# Shaping a minibinder against a YchJ-like protein

The target is a YchJ-like middle NTF2-like domain-containing protein from Betaproteobacteria.

Target sequence: MFLPFAVGTINLAPDAAALALPLFHSAHSAFPRLLPMSKPAPVRTCPCGSGQPYARCCGVYHGGQPAGTPEALMRSRYSAYVLGLSDYLVATWAAETCPPDLDAHTPPQPKWLELTVHEASQEGDQDGCWGRVRFTARGKDNGRAFRMGETSRFQRREGRWFYVDGEVTL

Starting minibinder, 79 residues: MDEILGDLLRKLMRAKSIFIAIRIKEKIKEYLKENPEISKEELKRLKNKAWEEAISEGYISGYKWIIQILYNSIERSKE

Co-folded model of the target and the binder:
Amino acid sequence: MFLPFAVGTINLAPDAAALALPLFHSAHSAFPRLLPMSKPAPVRTCPCGSGQPYARCCGVYHGGQPAGTPEALMRSRYSAYVLGLSDYLVATWAAETCPPDLDAHTPPQPKWLELTVHEASQEGDQDGCWGRVRFTARGKDNGRAFRMGETSRFQRREGRWFYVDGEVTL
Amino acid sequence: MDEILGDLLRKLMRAKSIFIAIRIKEKIKEYLKENPEISKEELKRLKNKAWEEAISEGYISGYKWIIQILYNSIERSKE
């Protein structure tokens, strides 16, 4: 289950974020042994690769908290591409560079496997400051792995970071 | 002239992030599978037209190399 949040599938409150369902059912009786007996359910990890649960990582930003750094914003936008959260991508894109018909949710969906952030920097944390994040993303295309990189530029406006544009890195 | 394919190629040439470019590439590949009568020659002609239009309008910048790589992937899928 992916969550809920971008399309309103479940309550967007941070406390109700990802349900890592620890399904404990210890039974040695006649009940089906296929049920996950007394084992905790896996915690849903964030697509951005931070190692944190989604609800405590990118899910916080998808739920409305502004990302505090260019790296946090970049990671949250990657997760939004993975999860098809078009409204989040539009809301965090500088208006002058945002595609007019952005669509991250209509199939076919690219299969993204891994994000690696190599560098992140910013001039400061006041409006008008620029930030940069260099990353690579791995995906699959018809069963073959591919990798692409970008150095993305961000700008702080009205107390929030916005994606502006990027340049491909090899 | 195929209007849908031309529009997708124009959008690819103007993509503003690698994630958007990859999504457009996937849409083009799916469209070509559904329309096998579109020849490699027609695809190349439409690509060149979209490229020249984007350059003349100033839309192509830091994504030039990725667009070429993605187009080559599209061409290979066309067979």

The site is a hydrophobic surface with polar edges. From binder helix 2, Ile18, Phe19, Ile20 and Ile22 rest against target residues that include Tyr81, Trp93, Trp112, Phe135 and Met148. Binder Arg23 reaches the target loop around Asp103, while binder Lys25 and Lys29 pair with target Asp141. Binder helix 4 lies along target Met148 and Val168.

All structures and binding effects described here are computed by a structure prediction model, and none is measured in a laboratory. Each step mutates the running best binder, initially the starting design, and is compared with it.

## 1. Binder positions 20, 26 and 65

Ile20 to Val, Glu26 to Ser and Trp65 to Tyr leave predicted binding about the same. The shorter Val20 keeps target Trp93 but trades Tyr81 and Leu102 for Pro99. Ser26 replaces a like-charge approach to target Asp141 with a hydrogen bond, and Tyr65 gains contact with target Leu170. Binder Lys27, however, loses its salt bridge to target Asp103. Gains and losses may cancel, and the starting design stays.

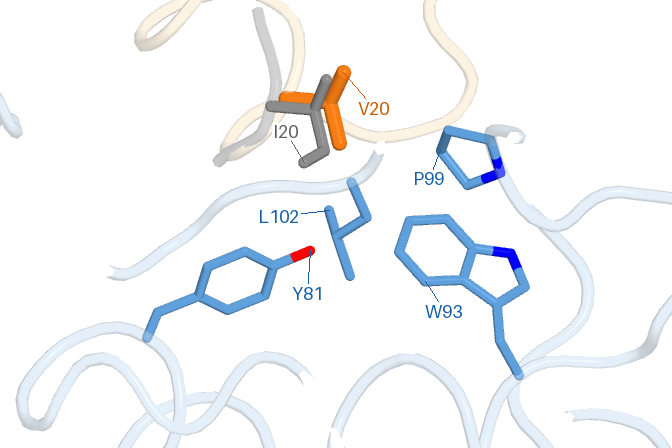
Ile20 to Val, with the old side chain gray, the new one orange, and target Tyr81, Trp93, Pro99 and Leu102 blue. These views use one predicted model apiece and draw its polar contacts as dashes; the text counts only contacts that most of the models share.

## 2. Binder positions 29 and 73

With Lys29 to Glu and Ser73 to His, computed binding goes down. Lys29 forms a salt bridge with target Asp141, which Ser73 only grazes. The mutations put a negative charge and a bulkier ring near that acid, but the variant cannot be placed reliably, so the cause remains open.

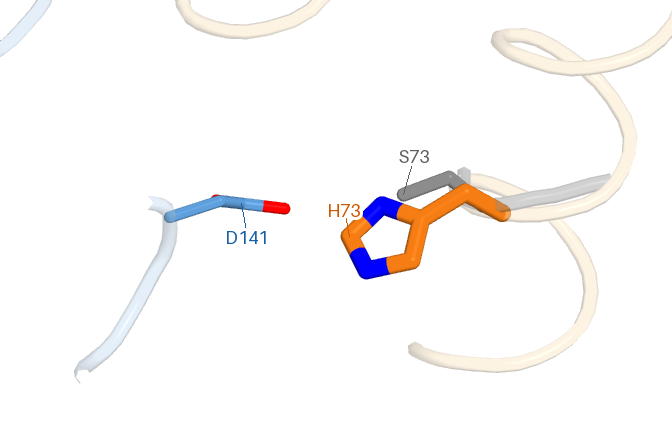
Ser73 to His, overlaid on the earlier pose beside target Asp141.

## 3. Binder positions 18, 63 and 70

Ile18 to Lys, Tyr63 to Trp and Leu70 to Val are strongly disfavored by the calculation. Ile18 and Leu70 both lean on target Met148, and Tyr63 hydrogen bonds to target Glu150 and Gly166. No dependable complex emerges. Burying a lysine near target Phe135 and Met148 is a plausible cost, though the other mutations may contribute.

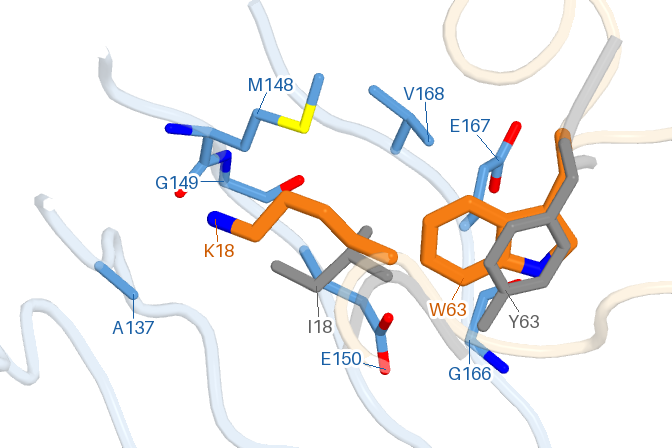
Ile18 to Lys and Tyr63 to Trp, overlaid on the earlier pose near target Met148, Glu150 and Val168.

## 4. Binder positions 23, 63 and 66

Arg23 to Ser, Tyr63 to Met and Ile66 to Leu make predicted binding much weaker. Arg23 forms a salt bridge with target Asp103 and hydrogen bonds to the nearby backbone, while Tyr63 and Ile66 touch target Val168. Serine is probably too short to replace arginine, although the new contacts are uncertain and helix 4 changes too.

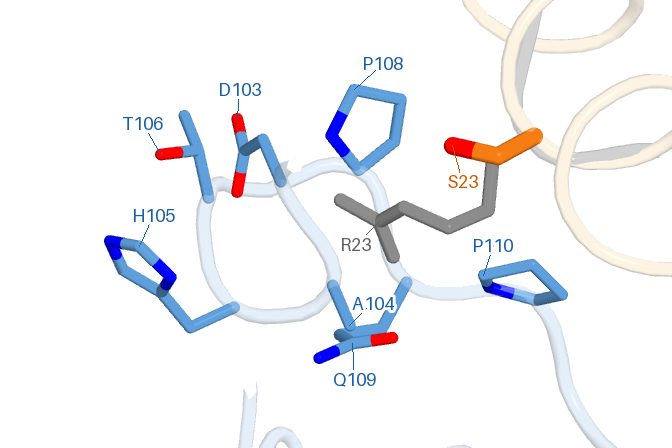
Arg23 to Ser, overlaid on the earlier pose near target Asp103, Thr106 and Gln109.

## 5. Binder positions 16, 18 and 26

The variant with Lys16 to Tyr, Ile18 to Val and Glu26 to Phe is expected to be a much weaker binder. Lys16 bonds to target Tyr163 through its own backbone, Ile18 fills space by target Phe135 and Met148, and Glu26 sits near target Asp141. Valine may underfill that space, or the new rings may crowd the edges. Without a trustworthy pose, these possibilities cannot be separated.

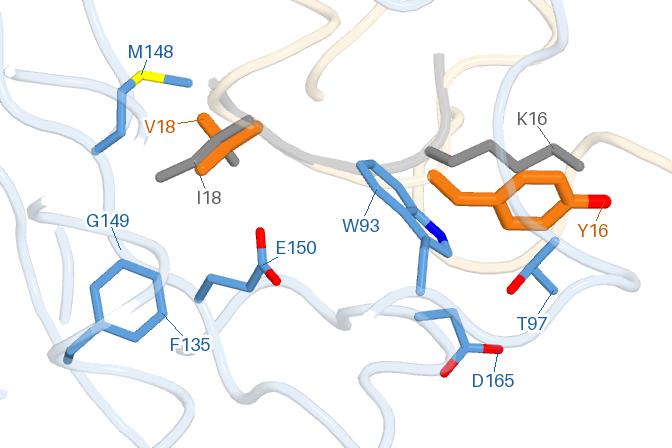
Lys16 to Tyr and Ile18 to Val with target Trp93, Phe135, Met148 and Asp165.

## 6. Binder positions 9 and 18

Leu9 to Trp and Ile18 to Leu are disfavored by the calculation. Leu9, in helix 1, has no lasting target contact, so a large ring there might disturb the binder's own packing. Leucine at 18 keeps the hydrophobic character that faces target Phe135 and Met148 but branches differently. The variant's placement is unclear, and neither mutation can be blamed alone.

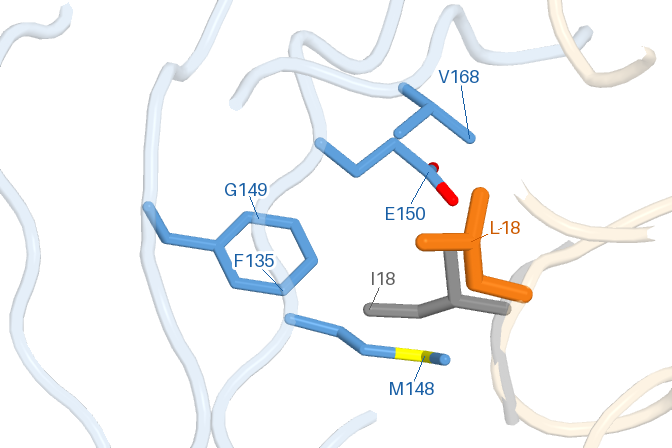
Ile18 to Leu, overlaid on the earlier pose near target Phe135, Met148 and Glu150.

## 7. Binder positions 16, 20 and 26

After Lys16 to Leu, Ile20 to Asp and Glu26 to Gly, predicted binding is weaker. Ile20 nestles against target Tyr81, Trp93 and Leu102, where a carboxylate would probably be costly to strip of water. Glycine may also loosen helix 2. Both ideas are inferences, since the variant has no well-defined bound arrangement.

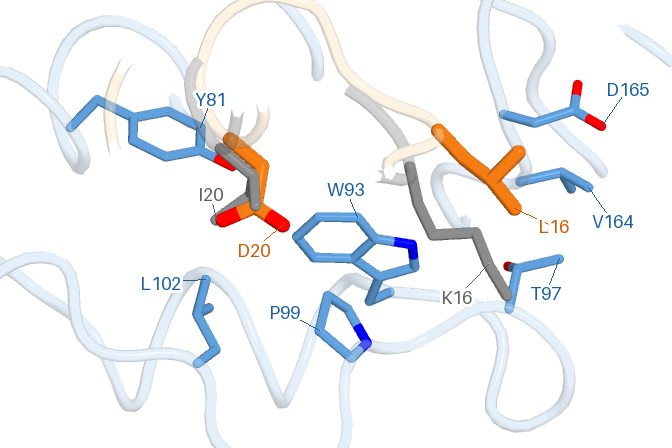
Lys16 to Leu and Ile20 to Asp with target Tyr81, Trp93, Leu102 and Asp165.

## 8. Binder positions 23, 63 and 66

With Arg23 to Asn, Tyr63 to Met and Ile66 to Leu, computed binding goes down sharply. This differs from step 4 only at position 23, and again no reliable complex appears. Asparagine can hydrogen bond but lacks arginine's charge and reach toward target Asp103. The shared helix 4 mutations could also explain both results.

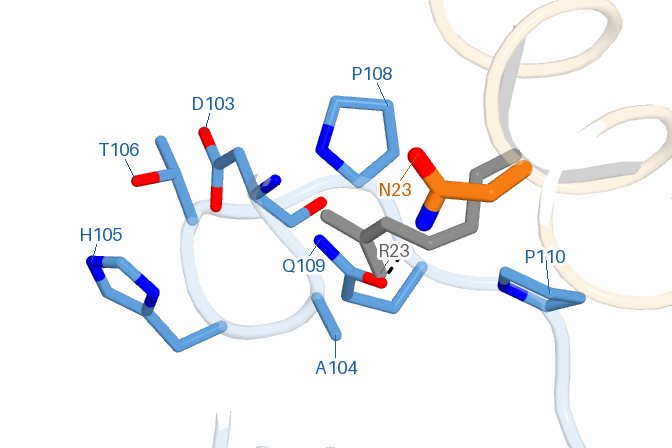
Arg23 to Asn with target Asp103, Ala104, Thr106 and Gln109.

## 9. Binder positions 23, 26 and 66

Arg23 to Ala, Glu26 to Asp and Ile66 to Phe give much weaker predicted binding. Alanine cannot supply arginine's polar bonds to the target loop, and Asp26 keeps a negative charge at a position near target Asp141. Phenylalanine may be too bulky where Ile66 meets target Met148 and Val168, but the variant's own contacts are unresolved.

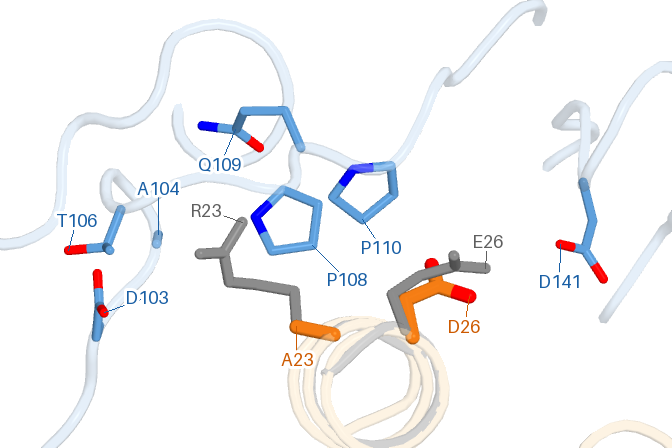
Arg23 to Ala and Glu26 to Asp, overlaid on the earlier pose near target Asp103, Pro110 and Asp141.

## 10. Binder positions 16, 19 and 23

Lys16 to Ile, Phe19 to Tyr and Arg23 to Glu are heavily disfavored by the calculation. Phe19 sits among target Tyr78, Tyr81, Trp112, Phe135 and Ala137, which may leave no room for a hydroxyl. Glu23 would face target Asp103 with a like charge. Either could explain why no convincing pose is found.

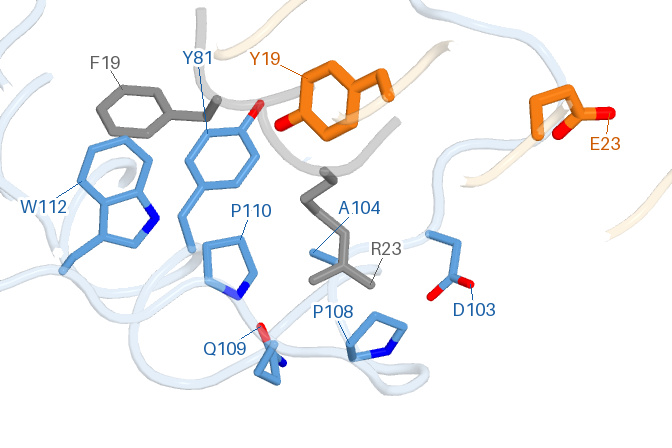
Arg23 to Glu and Phe19 to Tyr, overlaid on the earlier pose near target Tyr81, Asp103 and Trp112.

## 11. Binder positions 22 and 70

With Ile22 to Leu and Leu70 to Lys, the design is expected to be a far weaker binder. Ile22 fits against target Pro110, Trp112, Phe146 and Met148, and Leu70 also covers that methionine. Altered branching at 22 or a charge at 70 may spoil this nonpolar patch, though the modelled complex is too uncertain to show which.

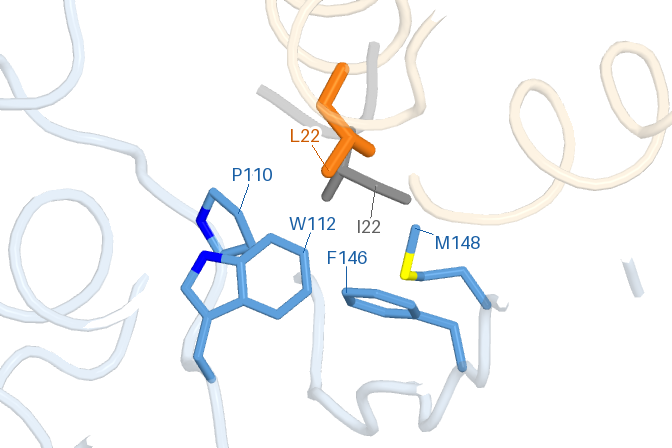
Ile22 to Leu with target Pro110, Trp112, Phe146 and Met148.

## 12. Binder positions 18 and 63

Ile18 to Leu and Tyr63 to Met send computed binding steeply down. Both original residues contact target Glu150, and methionine lacks the hydroxyl that tyrosine offers it. There is no secure pose to explain the loss. Met63 also appears in the large losses of steps 4 and 8, which makes it suspect without isolating it.

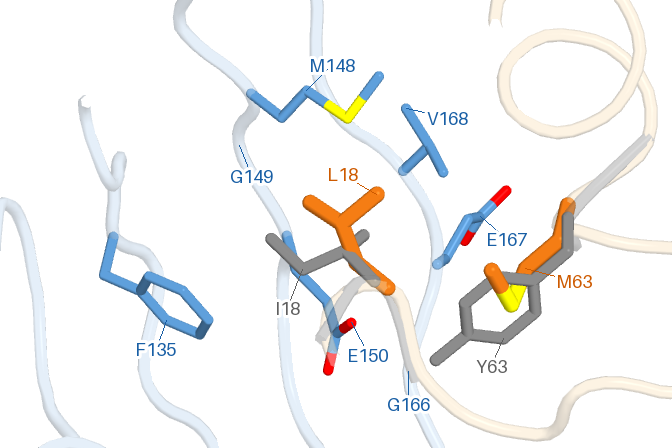
Ile18 to Leu and Tyr63 to Met, overlaid on the earlier pose near target Met148, Glu150 and Gly166.

## 13. Binder positions 22, 29 and 63

With Ile22 to Met, Lys29 to Glu and Tyr63 to Lys, predicted binding is stronger, and all three mutations enter the running best. The long, flexible Met22 keeps isoleucine's partners and also reaches target Asp141. Glu29 exchanges the salt bridge to that aspartate for a like-charge approach, but hydrogen bonds to target Asn142. Lys63 gives up tyrosine's hydrogen bonds and only brushes target Glu167 and Val168.

Elsewhere, binder Lys16 gains contact with target Asp165 and a backbone hydrogen bond with Gly166, and binder Ile18 reaches target Trp112, while binder Phe19 and Ile20 lose some packing. The gain may come from this wider resettling. Neither Tyr63 nor the Lys29 salt bridge is indispensable in the model.

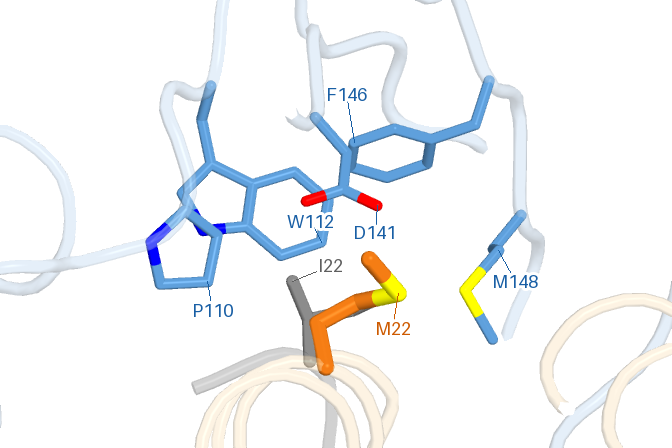
Ile22 to Met with target Pro110, Trp112, Asp141, Phe146 and Met148.

## 14. Binder positions 18, 26 and 63

Ile18 to Leu, Glu26 to Ser and Lys63 to Met are strongly disfavored by the calculation. In the running best, Glu26 lies against target Gln109 and Pro110, which serine may be too short to reach. Lys63 has little contact to lose, yet methionine there again accompanies a large drop. The variant cannot be positioned with confidence, so contacts do not settle the cause.

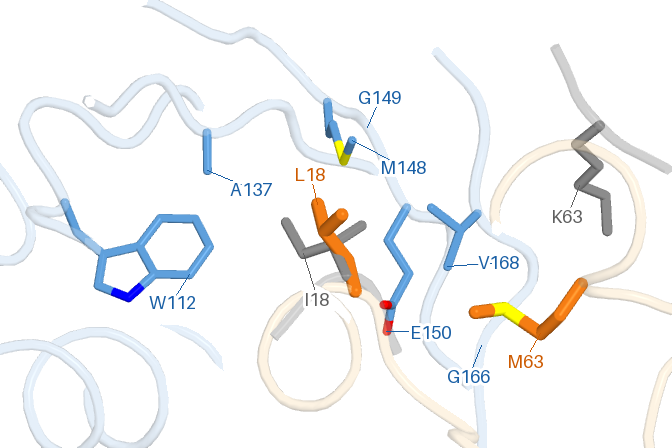
Ile18 to Leu and Lys63 to Met with target Trp112, Met148, Glu150 and Val168.

## 15. Binder positions 22 and 29

Met22 to Tyr and Glu29 to Arg make predicted binding weaker. Tyr22 gains a hydrogen bond to target Asp141 but loses Trp112 and Met148. Arg29 finds no steady partner in place of target Asn142. Binder Glu26 also leaves target Gln109 and Pro110, although binder Ile66 picks up target Met148. The new contacts apparently do not repay those lost.

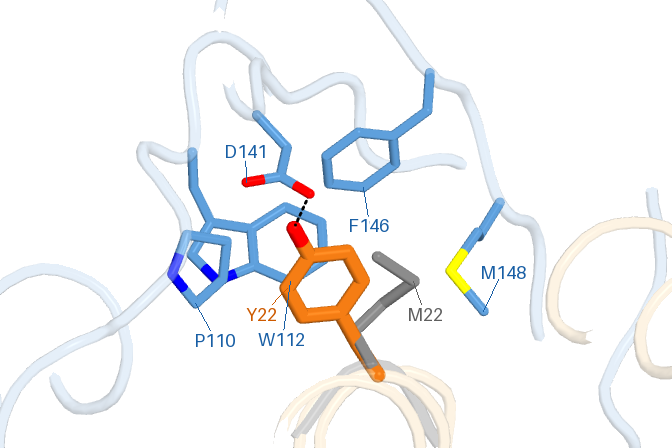
Met22 to Tyr with target Pro110, Trp112, Asp141, Phe146 and Met148.

## 16. Binder positions 19, 22 and 23

After Phe19 to Asp, Met22 to Glu and Arg23 to Phe, computed binding goes far down. Acids replace the hydrophobic side chains against target Trp112, and a nonpolar ring replaces the partner of target Asp103. No credible complex results, probably because the chemistry is mismatched at both the center and the edge of the site.

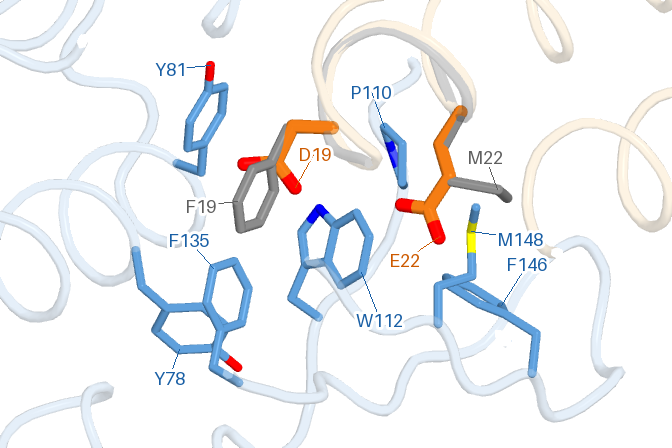
Met22 to Glu and Phe19 to Asp, overlaid on the earlier pose near target Tyr81, Trp112 and Phe146.

## 17. Binder positions 18 and 65

With Ile18 to Leu and Trp65 to Tyr, computed binding goes up greatly, and both mutations are kept. Leu18 exchanges target Phe135 for Gly149, retaining Trp112, Met148, Val168 and its backbone hydrogen bond to Glu150. Trp65 lies on target Met148, Val168 and Leu170 in the preceding design, and the smaller Tyr65 releases Val168.

Binder Gly62 now forms a backbone hydrogen bond with that valine, and binder Ser61 and Glu30 meet target Glu167 and Pro108, respectively, while binder Met22 loses target Asp141 and Met148. The smaller ring may let the binder's loop settle closer. Leu18 appears in the losses of steps 6, 12 and 14, and Tyr65 in the neutral step 1, so the benefit seems to depend on the accompanying residues.

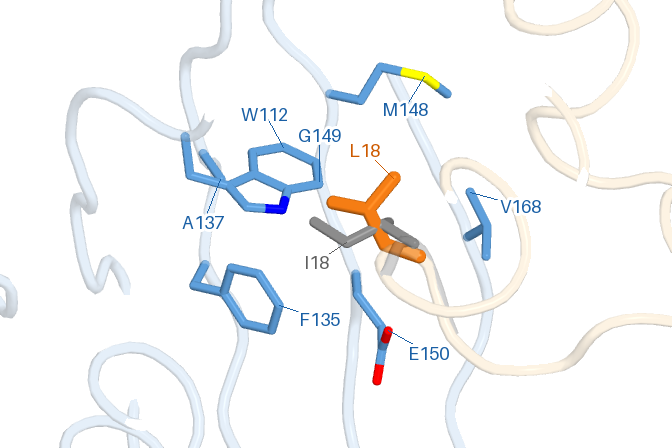
Ile18 to Leu with target Trp112, Phe135, Met148, Gly149 and Val168.

## The resulting design

The overall best comes from step 17 and is expected to be a much stronger binder than the start. It carries Ile22 to Met, Lys29 to Glu and Tyr63 to Lys from step 13, plus Ile18 to Leu and Trp65 to Tyr.

Final sequence: MDEILGDLLRKLMRAKSLFIAMRIKEKIEEYLKENPEISKEELKRLKNKAWEEAISEGYISGKKYIIQILYNSIERSKE

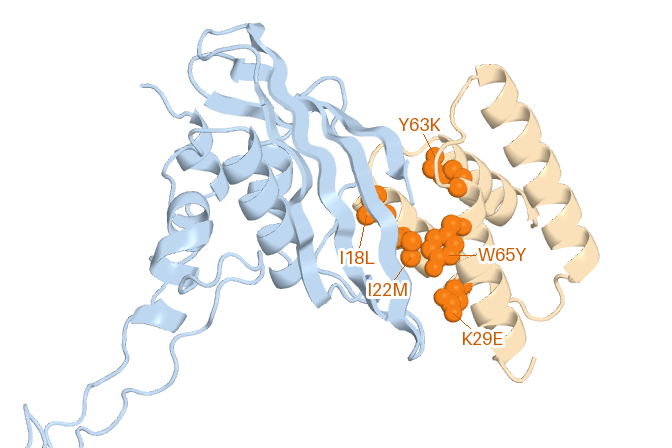
The whole final complex, with the target pale blue, the binder pale orange and side chains that differ from the start as orange spheres.

## What this target wants from a binder

The predictions favor a hydrophobic face on binder helix 2: an aliphatic residue at 18 against target Trp112 and Met148, phenylalanine at 19 in the aromatic pocket, isoleucine or perhaps valine at 20 by target Trp93, and methionine or isoleucine at 22 against target Pro110 and Phe146.

At the edges, they favor binder Arg23 for target Asp103 and its loop, with binder Lys25 paired to target Asp141 and binder Glu29 accepted beside target Asn142. The best design also lays Tyr65 on target Met148 and Leu170, and uses the backbone of Lys16 and Gly62 to bond with target Gly166 and Val168.

The calculation disfavors variants with charges at binder positions 18, 19, 20, 22 or 70, tyrosine at 19 or 22, methionine at 63, or any tested replacement of Arg23 or Ile66. Every step combines mutations, so these are patterns across variants, and a substitution in a disfavored combination can still belong in a favored one.